Researcher: The binder covers a mostly helical surface of the target, where hydrophobic side chains lie beside charged and polar ones. The target is a transposase InsH N-terminal domain-containing protein from a SAR324 cluster bacterium.

Target sequence: MKGKSPDSSQTSFLLMNGLCEQLNPRHSIYQLSKIIDWESLENDFTRLYSRRGRPAKPVRLMISLLLLKQLHDLSDDQVVEGWIENPYWQLLSGEHELQWSAPVASSDLTHFRKSVLVKRVPRVS

Starting 65-residue minibinder: SPETQQANLQALAIVNLEAIGSSSGLGYRAYKRLFREYKRKIQGARSEEELRRILDEFEEAIERQ

Computed backbone of the complex, before any changes:
């Protein structure tokens, strides 16, 4: 990277024209990304990670991947692969600019799901 | 807003349903049938308490398979 130089009109232009300005606001996933109160939803899930299994990845990303899995009936690997190819999925997950690489390993999804189960169901044998 | 509250509840429910179902060990067809039924129930839920009850029922249904 040439530092921020050319922090060029091209680079600045891309920053001004992030995903939400480049994508169609009538797209259903775009609308979903705007309807959800991510702060409230993330607060609900932050308590899942307070002691153990603190995720290396943003909670919004993990939630979005699991939602997309169910919306499209995909495996963990398939949703991660699809995310790389779909800017609407990247927008939903909180990205401001296009990403070209997988956001997580599929094992990160497994870990996140286990954290949800621990919080939801106390262990009573 | 009511739309946002509903969307947040749906997102919360779907994530929990996914976590429960994926850890269950069910065959694909049984999983899809139960998941579809309980996803529809979640879509009708209007409170967190109702949502928790639906998720508990889903876990019990999975254990009976």
């Amino acid at each position: 990277m040439k530092g921020k130089s050319p922090d060029s009109s091209q680079t600045s232009f891309l920053l001004m024209n992030g995903l939400c300005e480049q994508l169609n606001p009538r797209h259903s996933i775009y609308q979903l990304s705007k309807i959800i109160d991510w702060e409230s939803l993330e607060n609900d899930f932050t308590r899942l990670y307070s002691r153990r299994g603190r995720p290396a990845k943003p909670v919004r990303l993990m939630i979005s991947l699991l939602l997309l899995k169910q919306l499209h009936d995909l495996s963990d690997d398939q949703v991660v692969e699809g995310w790389i190819e779909n800017p609407y999925w990247q927008l939903l997950s909180g990205e401001h600019e296009l990403q070209w690489s997988a956001p997580v390993a599929s094992s990160d999804l497994t870990h996140f799901r286990k954290s949800v189960l621990v919080k939801r169901v106390p262990r009573v044998s | 807003s009511p739309e946002t509250q509903q969307a947040n509840l749906q997102a919360l429910a779907i994530v929990n349903l996914e976590a429960i179902g994926s850890s269950s060990g069910l065959g694909y067809r049984a999983y899809k049938r139960l998941f579809r039924e309980y996803k529809r129930k979640i879509q009708g839920a209007r409170s967190e308490e109702e949502l928790r009850r639906i998720l508990d029922e889903f876990e019990e249904a999975i254990e009976r398979q």

How do they meet?

Modeller: The binder's first helix runs across that surface, its second passes the target's Gln70 and Asp73, and its third reaches the target's Arg120. Every structure and binding effect we discuss is computed, not measured.

Researcher: Call the best design so far the parent. How does changing its alanine 7 to glutamate affect the favourability of binding?

Modeller: It is predicted to fall sharply. Ala7, in the first helix, rests against the target's Ile35. The mutant has no reliable pose, so I can only infer that a charge is unwelcome beside that hydrophobic residue.

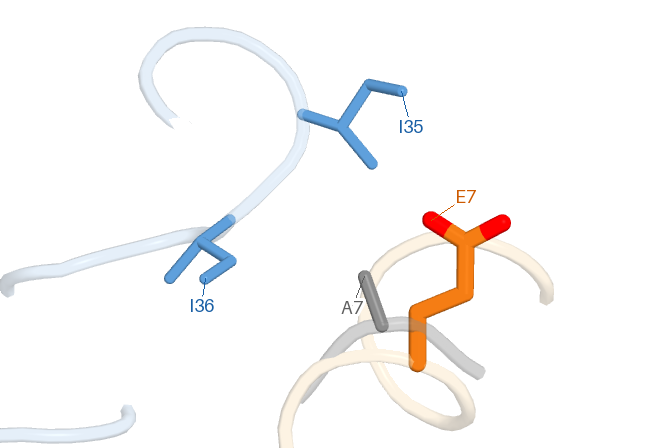
Alanine 7 to glutamate, overlaid on the parent's pose, with the old side chain gray, the new one orange and target Ile35 and Ile36 blue. Each close-up shows one of several predicted models, with close polar atoms joined by dashes; the text follows the consensus of the predictions, so the two can differ.

Researcher: With alanine 11 and leucine 12 both changed to phenylalanine, would the complex be more or less stable?

Modeller: Far less stable, by prediction, with no dependable placement. The parent's Ala11 meets target Leu67, and its Leu12 meets target Phe45. Two rings probably crowd this face of the helix, though their effects can't be separated.

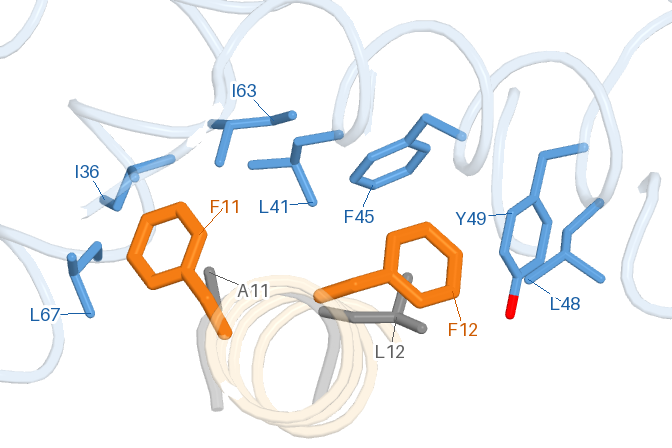
Alanine 11 and leucine 12 to phenylalanine, near target Phe45 and Leu67.

Researcher: Do alanine 11 to methionine, glutamate 18 to asparagine and alanine 19 to methionine make a better binder?

Modeller: No, a much worse one is predicted, and its pose is uncertain. The parent's Glu18 forms salt bridges with target Lys69 and Arg113, while Ala19 nestles against target Arg113, Val116 and Leu117. Either losing the charge or enlarging the alanines could hurt.

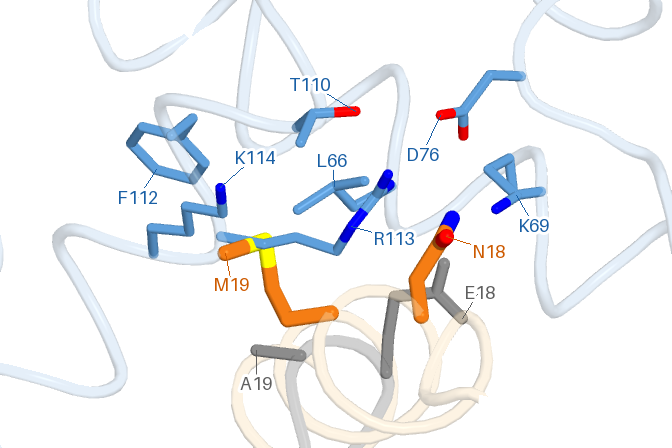
Glutamate 18 to asparagine and alanine 19 to methionine, overlaid on the parent's pose near target Lys69 and Arg113.

Researcher: What does alanine 11 to methionine alone do to the favourability of binding?

Modeller: The computed favourability drops steeply, and no clear pose emerges. This edit is therefore damaging by itself, suggesting that the space beside target Leu67 is too tight even for a flexible hydrophobic chain.

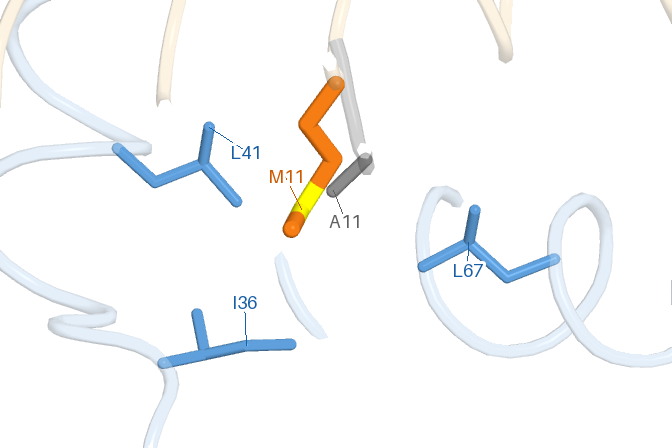
Alanine 11 to methionine, near target Ile36, Leu41 and Leu67.

Researcher: Would asparagine 16 to isoleucine with glutamate 18 to aspartate make the complex more or less stable?

Modeller: More stable in the prediction, so this mutant becomes the parent. Binder Asp18 keeps both salt bridges, gains a hydrogen bond to target Gln70 and no longer sits close to the target's negative Asp76. Binder Ile16 only grazes target Val116. The shorter acid may relieve repulsion, but neither edit is tested alone.

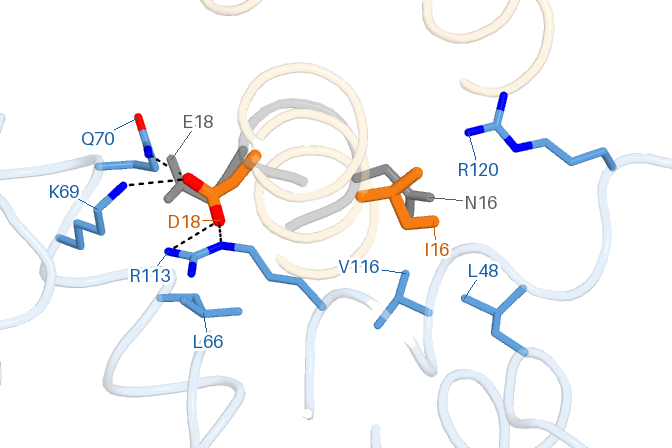
Asparagine 16 to isoleucine and glutamate 18 to aspartate, near target Lys69, Gln70, Arg113 and Val116.

Researcher: Does isoleucine 14 to proline improve the binder?

Modeller: No, predicted binding is far worse, with no trustworthy pose. Binder Ile14 lies against target Leu67 and Gln70. Proline lacks the backbone hydrogen that helical bonding needs, so it probably distorts the first helix as well as giving up packing.

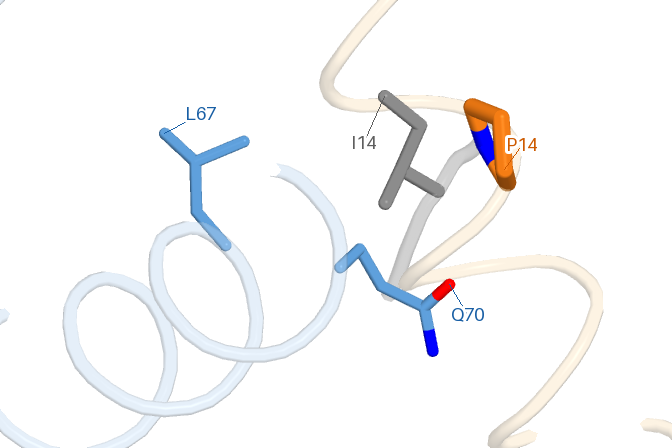
Isoleucine 14 to proline, near target Leu67 and Gln70.

Researcher: How does asparagine 8 to arginine affect the thermodynamics?

Modeller: Binding is expected to be much less favourable. Binder Asn8 hydrogen-bonds to the backbone of target Asp37. Arginine is plausibly too long for that close contact, though the mutant's placement is unresolved.

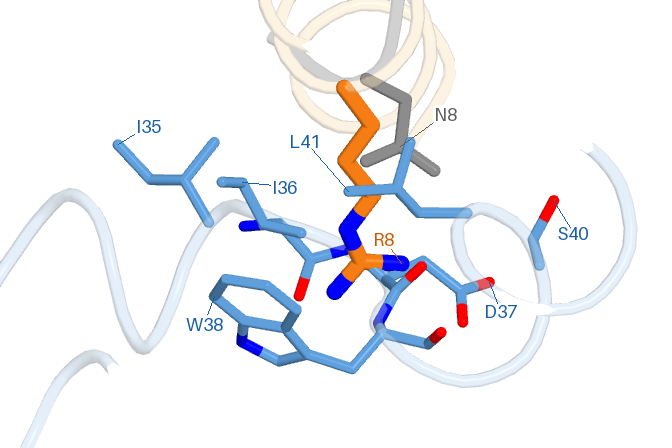
Asparagine 8 to arginine, overlaid on the parent's pose near target Asp37 and Ser40.

Researcher: Would the complex gain or lose stability with asparagine 8 to valine and glutamate 59 to aspartate?

Modeller: It loses a great deal of predicted stability and has no settled pose. Valine's side chain cannot hydrogen-bond to target Asp37, and shortening Glu59 in the third helix may strain its salt bridge with target Arg120. Either could be responsible.

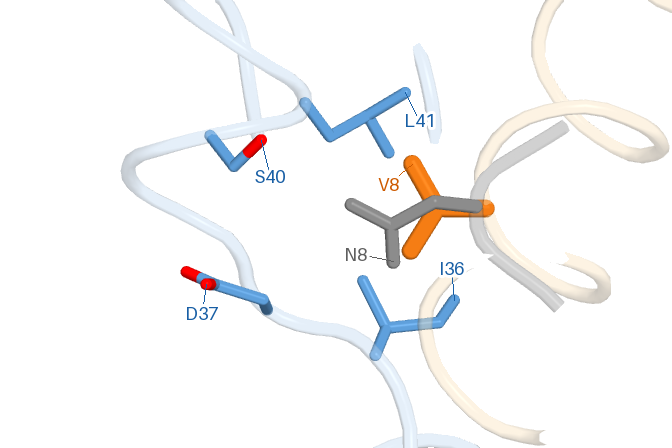
Asparagine 8 to valine, overlaid on the parent's pose near target Asp37 and Leu41.

Researcher: Is the binder better with valine 15 to phenylalanine?

Modeller: No, it is predicted to be worse. The parent's Val15 touches target Ile63 and Leu66. The ring keeps Leu66 and reaches the target's Phe45, Phe112 and Val116, but leaves Ile63, while binder Ala19 loses target Val116 and Leu117. The bulk seems to prop the next helical turn away from the surface.

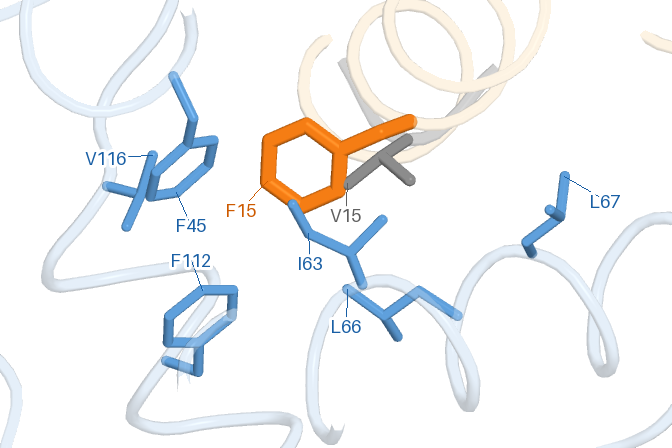
Valine 15 to phenylalanine, among target Phe45, Ile63, Leu66, Phe112 and Val116.

Researcher: How does phenylalanine 35 to glutamate change the favourability of binding?

Modeller: It is computed to rise greatly, and this mutant is the new parent. In the second helix, Phe35 simply leans on target Gln70, whereas Glu35 hydrogen-bonds to it. Binder Lys39 also gains packing and hydrogen bonding there. Polar partners apparently suit that glutamine well enough to outweigh placing an acid near target Asp73.

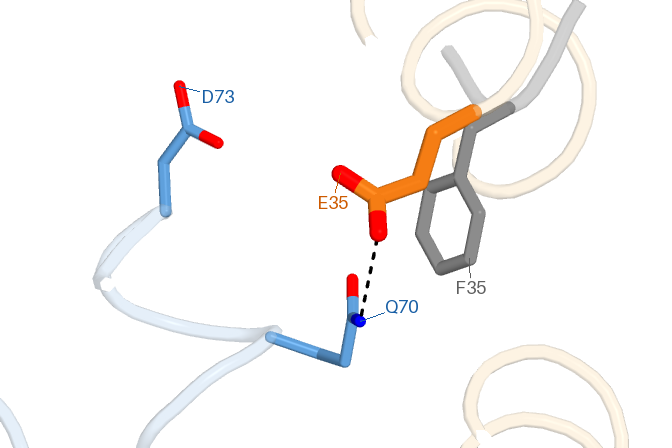
Phenylalanine 35 to glutamate, near target Gln70 and Asp73.

Researcher: If glutamate 35 to aspartate and glutamate 59 to leucine go in, is the complex more or less stable?

Modeller: Much less stable, as modelled. Binder Asp35 hardly reaches target Gln70, and Leu59 gives up the salt bridge to target Arg120 for a glancing contact with Val121. Binder Val15 also loses target Phe45. Reach at 35 and charge at 59 may both matter.

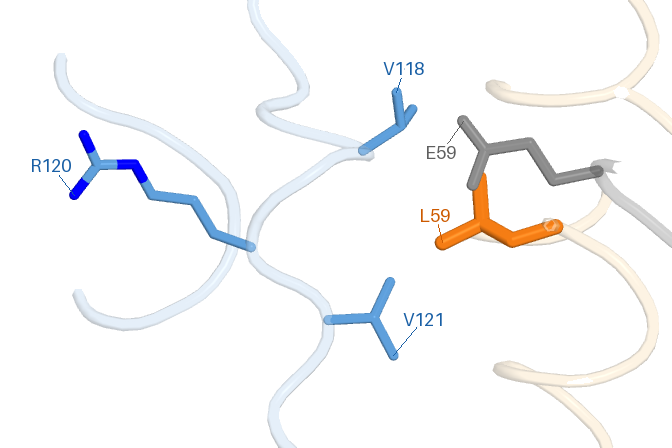
Glutamate 59 to leucine, near target Arg120 and Val121.

Researcher: Do valine 15 to asparagine and lysine 39 to leucine give a better binder?

Modeller: No, the prediction is far worse. Binder Asn15 still meets target Phe45, Ile63 and Leu66, even adding a hydrogen bond to Ile63's backbone, but burying an amide among hydrophobic groups is probably costly. Binder Leu39 also loses lysine's hydrogen bonds to target Gln70, so the blame can't be assigned to one edit.

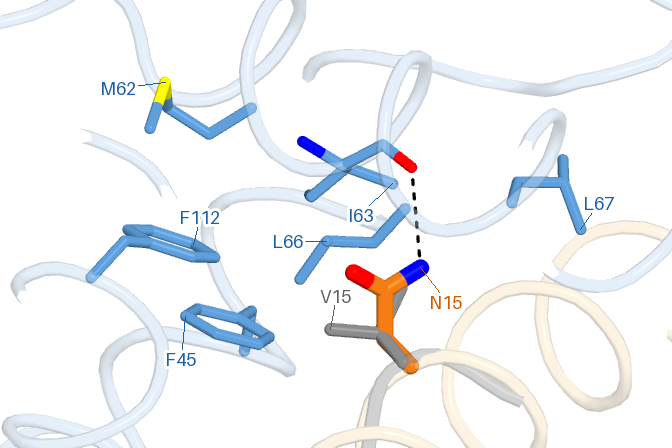
Valine 15 to asparagine, among target Phe45, Ile63 and Leu66.

Researcher: How favourable is binding after alanine 7 to tryptophan, lysine 32 to arginine and leucine 55 to tryptophan?

Modeller: Far less favourable than for the parent, by computation. Binder Trp7 packs against target Leu32 and Ile35, where alanine makes little contact. Binder Arg32 keeps the salt bridge to target Asp73, and position 55 has no lasting target contact either way. Binder Thr4 gains packing and Lys39 loses some. These contacts don't explain so large a drop.

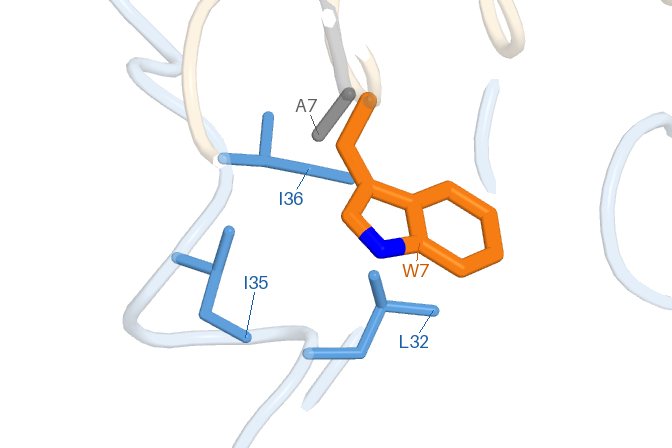
Alanine 7 to tryptophan, near target Leu32, Ile35 and Ile36.

Researcher: Would glutamate 3 to aspartate, alanine 11 to lysine and glutamate 35 to phenylalanine raise or lower the complex's stability?

Modeller: They are predicted to lower it greatly, leaving the pose in doubt. The parent's Glu3 only brushes target Ile35. Likelier causes are the long, charged lysine beside target Leu67 and the loss of the binder's Glu35 hydrogen bond, both consistent with earlier mutants.

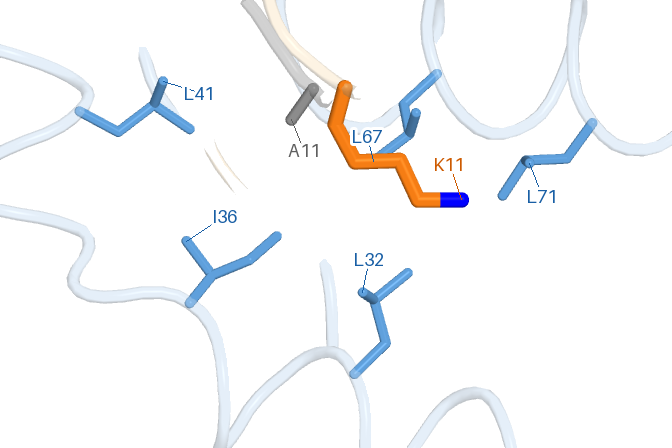
Alanine 11 to lysine, overlaid on the parent's pose near target Leu41, Leu67 and Leu71.

Researcher: Do leucine 12 to alanine, alanine 30 to valine and lysine 39 to arginine improve the binder?

Modeller: Yes, predicted binding improves, and all three pass into the parent. Binder Arg39 retains lysine's contacts with target Gln70 and adds a salt bridge to Asp73, which is no longer close to binder Glu35. Binder Ala12 still touches target Phe45, and position 30 makes no consistent contact. The binder's Ile16, Leu17 and Asp18 gain packing too. Arginine's ability to serve two partners is a plausible explanation, but no mutant isolates it.

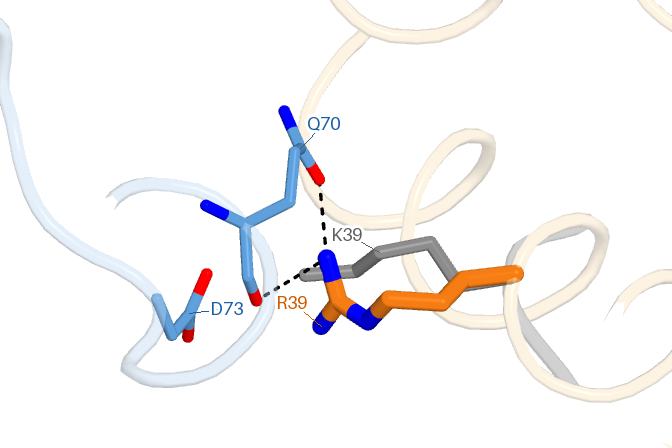
Lysine 39 to arginine, near target Gln70 and Asp73.

Researcher: How is the favourability of binding affected by alanine 12 to arginine, isoleucine 16 to leucine and serine 22 to alanine?

Modeller: It is about unchanged in the prediction, so the parent stays. Binder Arg12 keeps target Phe45 and adds a salt bridge to Asp44. However, binder Leu16 only skims target Arg120, and Ala22 loses serine's hydrogen bond to target Lys69. With other contacts shifting too, gains and losses seem to cancel.

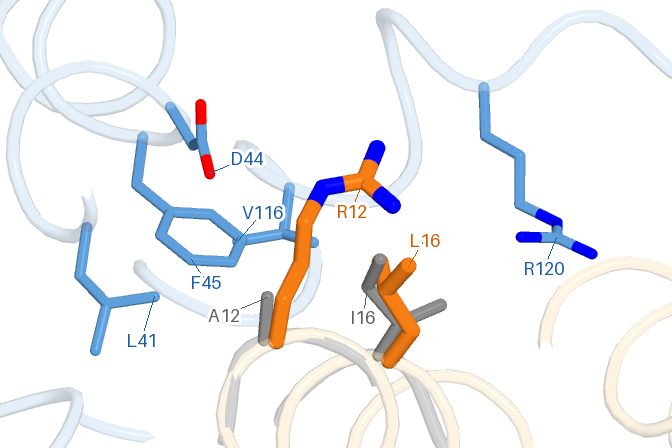
Alanine 12 to arginine and isoleucine 16 to leucine, near target Asp44, Phe45 and Arg120.

Researcher: Which design is best overall?

Modeller: The one carrying leucine 12 to alanine, asparagine 16 to isoleucine, glutamate 18 to aspartate, alanine 30 to valine, phenylalanine 35 to glutamate and lysine 39 to arginine. It is predicted to bind far better than the start, with a confidently modelled interface.

Its sequence is: SPETQQANLQAAAIVILDAIGSSSGLGYRVYKRLEREYRRKIQGARSEEELRRILDEFEEAIERQ

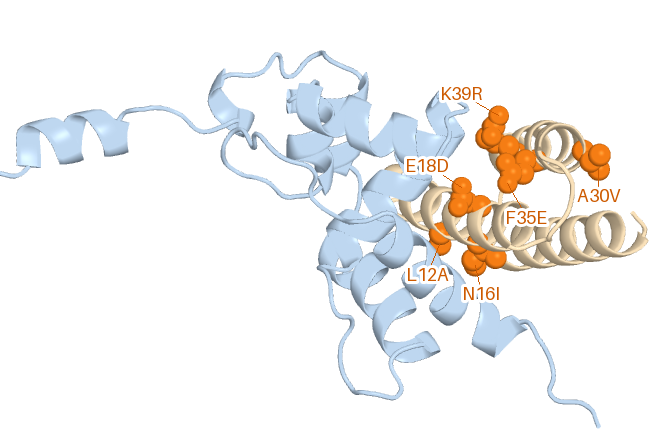
The whole final complex, with the target pale blue, the binder pale orange and side chains that differ from the start as orange spheres.

Researcher: What does this target want from a binder?

Modeller: The predictions favour a close-fitting first helix: small alanines at 11 and 19, and moderately sized hydrophobic side chains at 14 and 15, over the target's Phe45, Ile63, Leu66, Leu67 and Val116. Position 12 is more tolerant.

Around that patch, they favour polar partners of suitable length. The binder's Asn8 bonds to the backbone of target Asp37, and its Asp18 pairs with target Lys69 and Arg113. Its Glu35 and Arg39 engage target Gln70, its Lys32, Arg36 and Arg39 meet target Asp73, and its Asp56 and Glu59 hold target Arg120.

They disfavour bulk at 11, a ring at 15, proline at 14, glutamate at 7 and arginine at 8. Less certainly, because the evidence comes from combined edits, they argue against a polar residue at 15 or removing the polar links at 35, 39 and 59.